The starting design, a 67-residue minibinder, lay with its first two helices against a phospholipase D-like domain-containing protein from a Bryobacterales bacterium.

Target: MSARRQFLQSAVDSRNSVRELLQIIFTAELLSPSRCLWIVSPWLRDVPVLDNTTGSFLSLCPEFPRTEVRLSLVLRELVRHGSQLIIATRPEAANRQVVDHLRGSLDDGDVVYHERAELHAKGIVGDGYSLSGSMNLTFNGVDRLTEMLDFQTERGAVEQLRLSFRREYGGRI

Starting design: MKKSRLERGFEILKDHQLKKRESGSGSGLSVEEVIEIFLDILDATEDNDDIDDLKALFEEFLERRNR

A model of the two together, with the target as the first chain:
Amino acid sequence: MSARRQFLQSAVDSRNSVRELLQIIFTAELLSPSRCLWIVSPWLRDVPVLDNTTGSFLSLCPEFPRTEVRLSLVLRELVRHGSQLIIATRPEAANRQVVDHLRGSLDDGDVVYHERAELHAKGIVGDGYSLSGSMNLTFNGVDRLTEMLDFQTERGAVEQLRLSFRREYGGRI
Amino acid sequence: MKKSRLERGFEILKDHQLKKRESGSGSGLSVEEVIEIFLDILDATEDNDDIDDLKALFEEFLERRNR
Repeated sequence: MSARRQFLQSAVDSRNSVRELLQIIFTAELLSPSRCLWIVSPWLRDVPVLDNTTGSFLSLCPEFPRTEVRLSLVLRELVRHGSQLIIATRPEAANRQVVDHLRGSLDDGDVVYHERAELHAKGIVGDGYSLSGSMNLTFNGVDRLTEMLDFQTERGAVEQLRLSFRREYGGRI
Repeated sequence: MKKSRLERGFEILKDHQLKKRESGSGSGLSVEEVIEIFLDILDATEDNDDIDDLKALFEEFLERRNR
């Protein structure tokens, strides 16, 4: 039975729930990479998303530093492990800088990047899950802003969103 | 310092996935299954970081999903 879960973050005391959720998602992706991973976020910054200060992730990702590991490095590792990465953001130079940094050593076509003045459906979508809602992948969005997020593994709902993102942004199935 | 429940779970599930890959099985855990197991375990173990208890819980959740 698929699960649906809602995560609510407030500026007062909720940053761990969103940050922890992102840690879980990216840890799971490293363990079992999606064939295609969509990230649709109006604003994107190279935020820390895994804590490798103890070195726990070195057994799978020996190139990770013993620090907090930032989004660009995690995404690069996912692509190296076979994921196609599809990113859509607003047309802002700071967003492009994160994507350019991410692409630095990867083959063309493994990272597909789109810019859109308006983004209607937002979130992170992998092979069998979606995370949707009002989140931005920025320092403030992860730690400080009030957010409401919906995590979904119900096959019908996930497939509808995957098809919508594929139609809009491309991607392998 | 002490490894988090997430880090301990990563190691347990990595070993599970490695064993499945070595056996040639394509039946390792999917990404959504890994996420669900983490979410269930973190709900169930809030402050418990005993490695044997965590390993038993991971094995229990894995068994439920393989039924």

On the binder's first helix, Phe10 rested among target Thr27, Leu31, Ser56, Phe57 and Leu60. On the second, Val31 and Ile35 covered the surface around target Ala28 and Tyr129, while Asp40 and Asp43 formed salt bridges with target Arg5. All structures and binding effects described here are computed estimates that would need experimental confirmation.

Against the starting design, the variant changing valine 31 to lysine and leucine 42 to tyrosine lost heavily on predicted affinity. Val31 had contacted target Ala28, Glu29, Ser32 and Tyr129, and Leu42 target Glu20 and Ile24. No reliable binding arrangement emerged, so added charge or bulk at these sites could only be suspected.

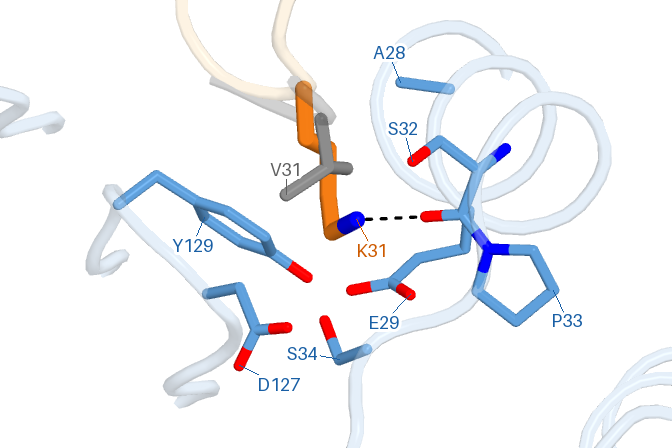
Valine 31 to lysine near target Ala28, Glu29 and Tyr129, with the old side chain gray, the new one orange and target residues blue. In every panel, a dashed line is a polar contact in that particular model; the description keeps to bonds found in a majority of the models.

With glutamate 36 to tyrosine, leucine 39 to lysine and leucine 42 to phenylalanine, predicted affinity fell sharply. The binder docked differently, bringing Tyr36 to target Phe7 and Phe42 to target Ala28, Leu31 and Ser32. Lys39 found no lasting partner, plausibly because a positive charge ill suited leucine's former place beside target Arg5 and Phe151.

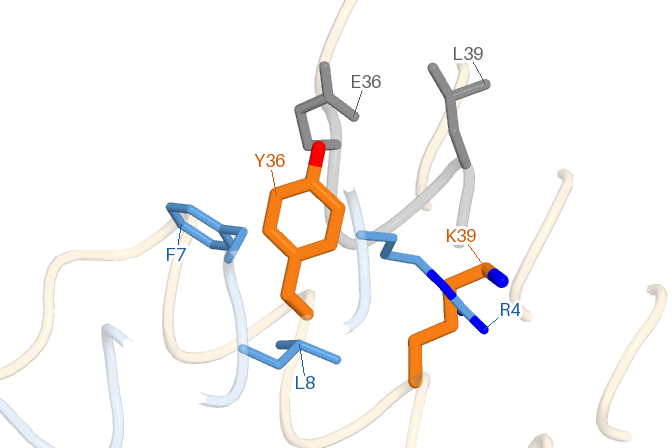
Glutamate 36 to tyrosine and leucine 39 to lysine near target Phe7, with the old binder overlaid on the new pose.

Phenylalanine 10 to tyrosine with glutamate 11 to threonine was roughly affinity-neutral in the model. Tyr10 stayed against target Thr27, Leu31 and Phe57 but left Ser56 and Leu60, and Thr11 gave up a marginal contact with target Ser56. The retained ring probably preserved the essential packing. The starting design remained the parent sequence.

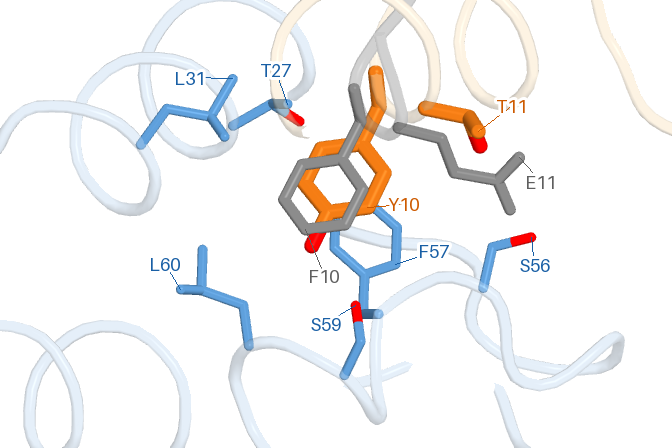
Phenylalanine 10 to tyrosine and glutamate 11 to threonine near target Leu31, Ser56 and Phe57.

The variant combining phenylalanine 10 to glycine, valine 34 to tyrosine and glutamate 36 to histidine trailed far behind the parent sequence in predicted affinity. Tyr34 reached target Leu31 and Ser32, and His36 kept the hydrogen bond to target Thr153. However, Gly10 vacated the ring's hydrophobic site and the binder shifted, suggesting that the first helix had lost an anchor.

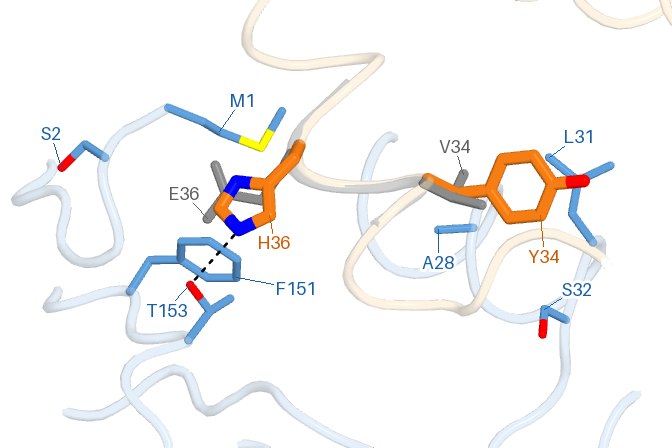
Glutamate 36 to histidine and valine 34 to tyrosine near target Thr153, Ala28 and Leu31.

When threonine 45 to alanine and leucine 57 to lysine were introduced, predicted affinity rose. Neither position, one in a loop and one in the third helix, held a steady target contact before or after, and some packing elsewhere disappeared. The contacts therefore did not explain the gain. This variant became the parent sequence.

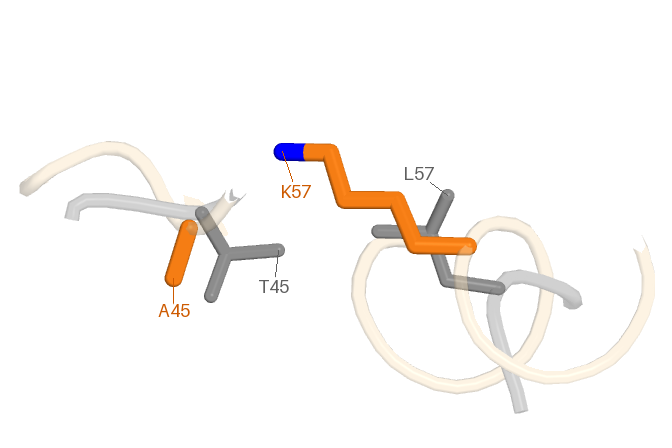
Threonine 45 to alanine and leucine 57 to lysine, with no target residue close enough to draw.

Isoleucine 35 to alanine with glutamate 36 to asparagine was strongly affinity-reducing in the prediction. Ile35 had packed against target Ile25, Ala28, Tyr129 and Phe151, and Glu36 had hydrogen-bonded to target Thr153. The binder relocated and neither replacement engaged the target. Alanine was probably too small to fill isoleucine's site.

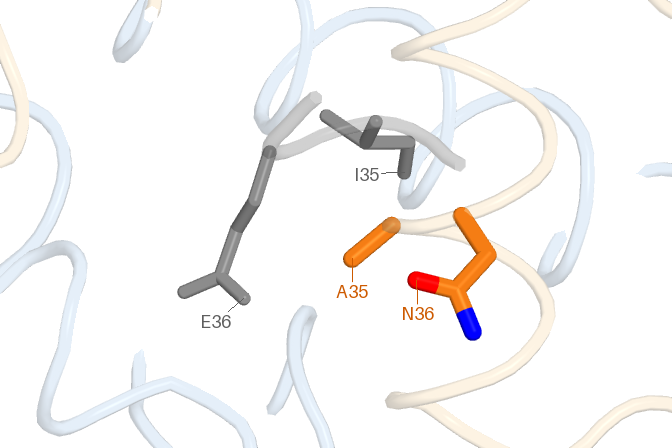
Isoleucine 35 to alanine and glutamate 36 to asparagine, with the old binder overlaid on the new pose and no target residue within drawing range.

Against the parent sequence, lysine 3 to tyrosine with glutamate 36 to isoleucine lost on computed affinity. Near the binder's amino terminus, Tyr3 exchanged a glancing contact with target Ser56 for a hydrogen bond to target Arg19. Ile36 still touched target Thr153, but its hydrocarbon side chain could not hydrogen-bond there, a possible source of the loss.

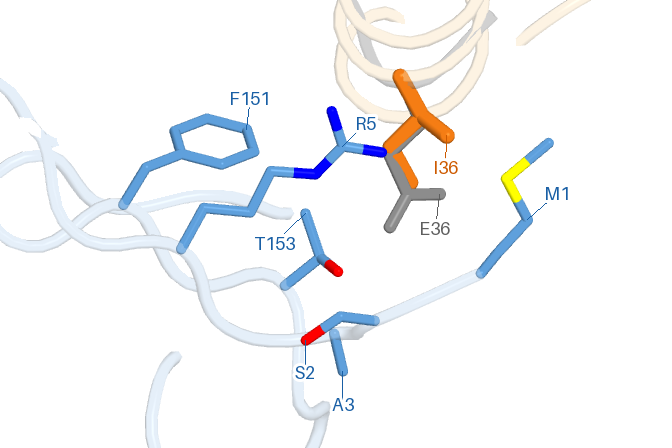
Glutamate 36 to isoleucine near target Phe151 and Thr153.

Through lysine 14 to tyrosine and valine 34 to leucine, the binder's predicted affinity increased. Tyr14 retained lysine's contact with target Leu31, added packing on target Ser59 and Leu60, and hydrogen-bonded to that serine's backbone. Leu34 extended from target Ala28 to Leu31. Fuller coverage of these leucines apparently outweighed lost hydrogen bonds to target Ser32. Both edits were carried forward.

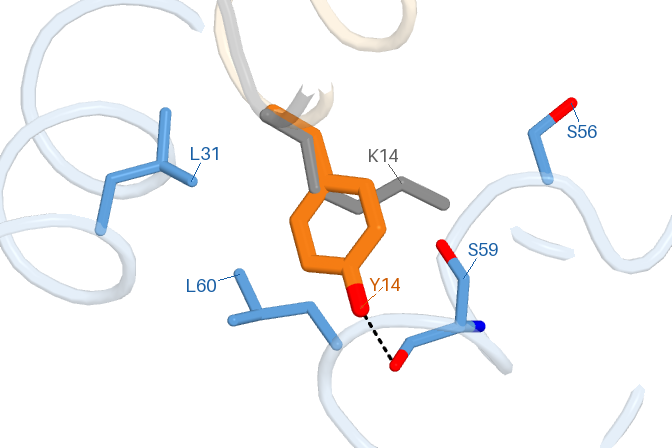
Lysine 14 to tyrosine near target Leu31, Ser59 and Leu60.

For the modelled complex, isoleucine 35 to valine with aspartate 40 to phenylalanine was a large affinity-reducing change. The shorter Val35 kept target Ile24 and Phe151 but no longer reached Ile25, Ala28 or Tyr129. Phe40 gave up the salt bridge to target Arg5 and gained no contact. Either loss could have contributed.

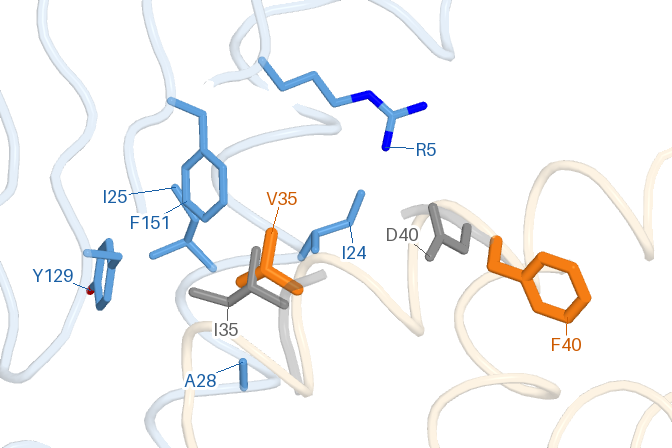
Isoleucine 35 to valine and aspartate 40 to phenylalanine near target Arg5, Ile24 and Phe151.

The variant carrying tyrosine 14 to serine and glutamate 36 to isoleucine fell behind the parent sequence in predicted affinity. Ser14 only grazed target Leu31 and Ser59, and tyrosine's hydrogen bond was gone. Ile36 lost the hydrogen bond to target Thr153 and the packing on target Phe151. Both helices thus appeared less well attached.

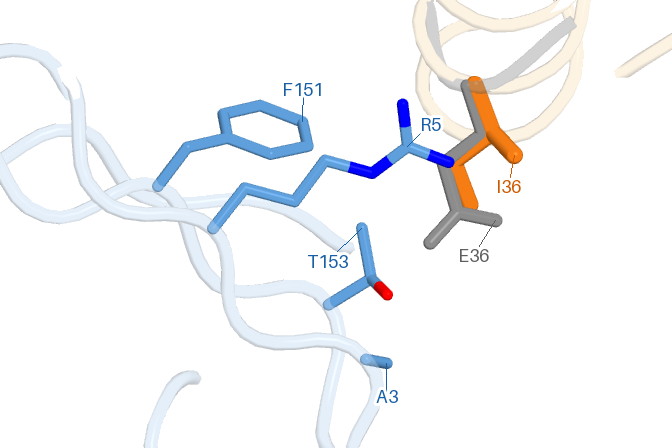
Glutamate 36 to isoleucine beside target Arg5, Phe151 and Thr153.

With valine 31 to tryptophan and isoleucine 35 to tryptophan, computed affinity dropped steeply. The original residues, a helical turn apart, had shared the surface around target Ala28 and Tyr129. Neither tryptophan made a lasting contact and the binder sat differently, suggesting that this surface could not accommodate both large rings.

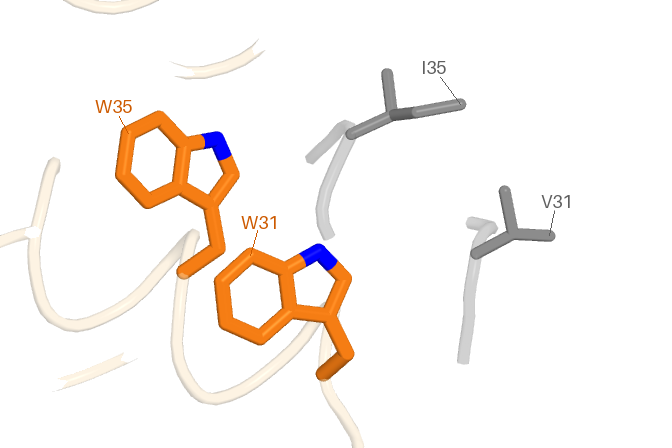
Valine 31 and isoleucine 35 to tryptophan, with the old binder overlaid on the new pose and no target residue near enough to show.

Together, phenylalanine 10 to tyrosine, phenylalanine 38 to isoleucine and arginine 67 to glutamine were predicted to be affinity-reducing. Tyr10 kept its packing and added hydrogen bonds to target Ser59 and the Leu60 backbone. Ile38 still met target Ile24 and Thr27, and the terminal residue stayed off the interface. The contacts offered no clear explanation, although isoleucine may have covered less surface than phenylalanine.

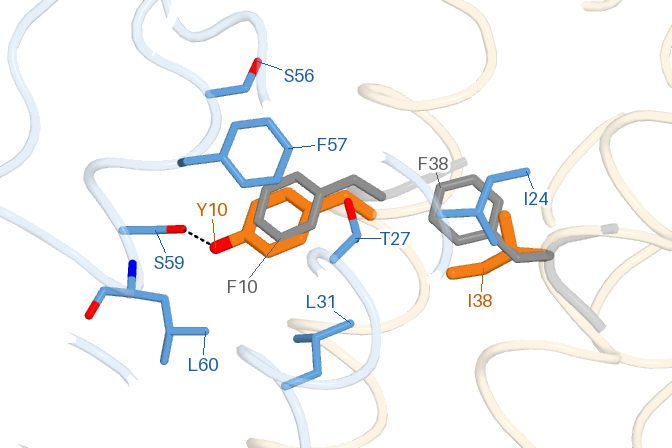
Phenylalanine 10 to tyrosine and phenylalanine 38 to isoleucine near target Ile24, Thr27, Ser59 and Leu60.

Against the parent sequence, lysine 3 to histidine with isoleucine 35 to methionine lost by a wide margin on predicted affinity. His3 surrendered only a faint contact with target Ser56. Met35 kept isoleucine's partners except target Ile24, while Tyr14 lost its hydrogen bond. These modest changes hardly accounted for the drop, but isoleucine's rigid, branched shape may have mattered.

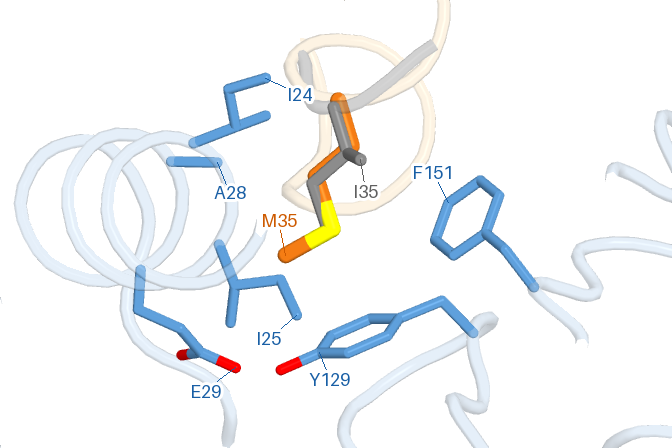
Isoleucine 35 to methionine among target Ile24, Ile25, Tyr129 and Phe151.

After phenylalanine 10 to alanine and leucine 34 to tyrosine, modelled affinity declined. Of the ring's former partners, Ala10 touched only target Phe57. Tyr34 added target Ser32 to leucine's contacts, and elsewhere binder Glu7 approached the similarly charged target Asp51. As with glycine, the loss was consistent with position 10 needing a large side chain.

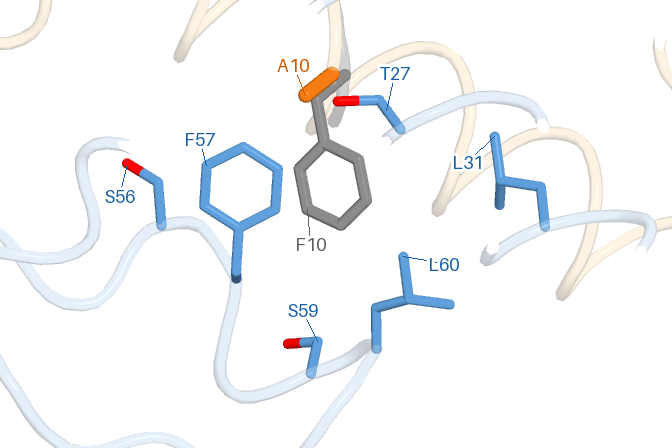
Phenylalanine 10 to alanine near target Thr27, Leu31, Phe57 and Leu60.

Tyrosine 14 to serine with isoleucine 35 to valine was predicted to be a severely affinity-reducing change. Ser14 merely brushed target Leu31 and Leu60, and Val35 lost target Ala28 and Tyr129. Ser14 had fared less badly when paired with Ile36, which suggested that shortening Ile35 cost more than replacing Glu36.

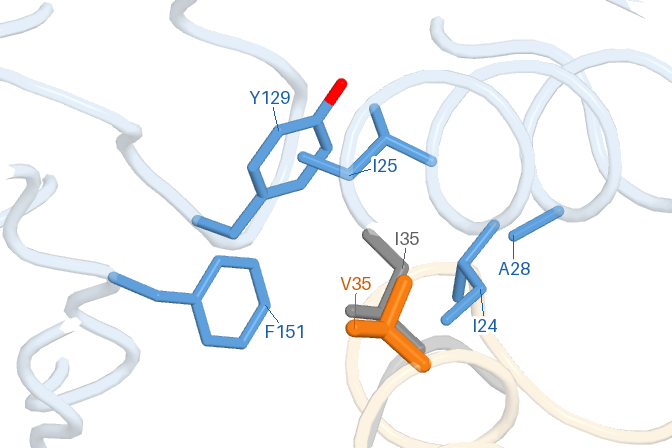
Isoleucine 35 to valine near target Ile25, Ala28 and Tyr129.

The variant with phenylalanine 10 to tyrosine, leucine 29 to phenylalanine and glutamate 36 to leucine lost to the parent sequence on predicted affinity. Tyr10 added a hydrogen bond to target Ser59, and the loop backbone at Phe29 formed one to target Ser32. Leu36 lost target Phe151 and the hydrogen bond to Thr153, which may have outweighed those additions.

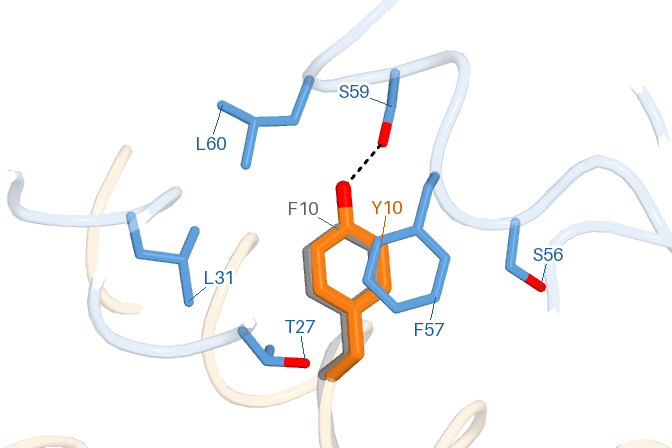
Phenylalanine 10 to tyrosine near target Phe57, Ser59 and Leu60.

Through phenylalanine 10 to tyrosine, glutamate 32 to arginine and lysine 55 to arginine, computed affinity rose. Tyr10 preserved the ring's packing and hydrogen-bonded to target Ser59 and the Leu60 backbone. Arg32 kept target Gly128 and Thr153 but left Tyr129, and position 55 remained off the interface. Tyr10 had also appeared in tied and losing variants, so it could not be credited alone. This variant became the parent sequence.

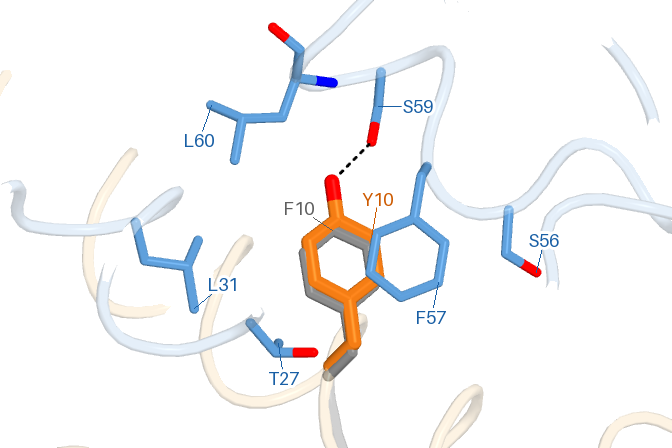
Phenylalanine 10 to tyrosine among target Leu31, Ser56, Ser59 and Leu60.

Glutamate 7 to threonine, arginine 32 to alanine and isoleucine 51 to proline were jointly affinity-reducing in the model. Thr7 lost glutamate's hydrogen bonds to target Thr54 and Ser56, and Ala32 no longer reached target Thr153. Pro51 lay off the interface, though proline could have disturbed the third helix. The parent sequence was retained.

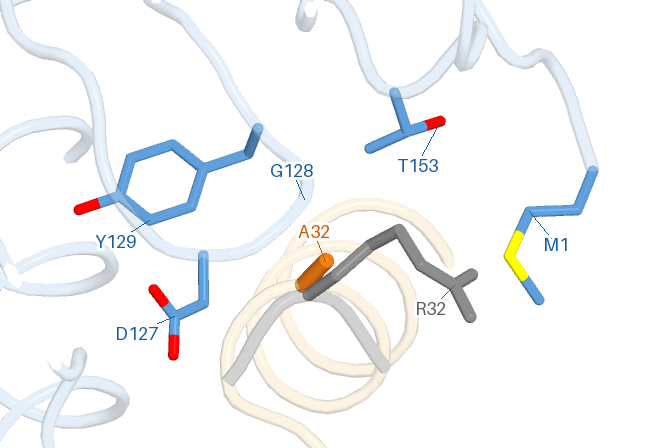
Arginine 32 to alanine near target Gly128 and Thr153.

The best design carried Tyr10, Tyr14, Arg32, Leu34, Ala45, Arg55 and Lys57. Its predicted affinity far exceeded that of the starting design, and its interface was modelled with confidence.

Final design: MKKSRLERGYEILYDHQLKKRESGSGSGLSVRELIEIFLDILDAAEDNDDIDDLRAKFEEFLERRNR

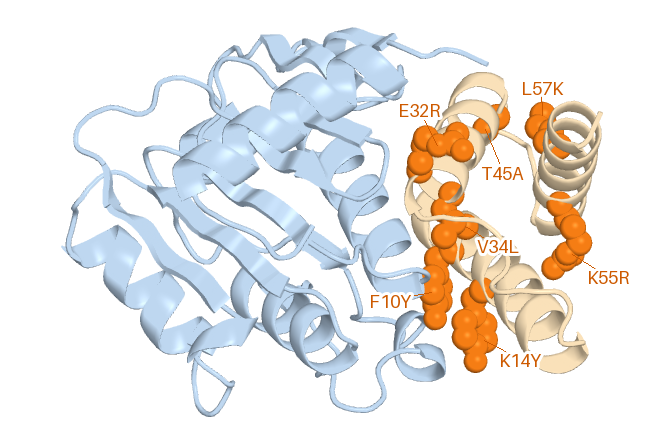
The final complex, with the target pale blue, the binder pale orange and side chains differing from the start as orange spheres.

Because edits always came in combination, individual preferences remained inferences. On the binder's first helix, the predictions favored aromatic residues at positions 10 and 14, with tyrosine able both to cover target Leu31 and Leu60 and to hydrogen-bond around Ser59. On the second, they favored a compact hydrophobic face of Val31, Leu34, Ile35, Phe38 and Leu39, spanning target Ile24, Ala28, Tyr129 and Phe151. Position 35 appeared the most exacting, since every variant replacing its isoleucine fared far worse.

Around this core, the predictions favored keeping binder Glu7 beside target Thr54 and Ser56, Glu36 beside target Thr153, and Asp40 and Asp43 facing target Arg5. They argued against small residues at binder positions 10 and 14, lysine at 31 or 39, tryptophan at 31 and 35, and trading the polar contacts at 36 and 40 for hydrophobic side chains.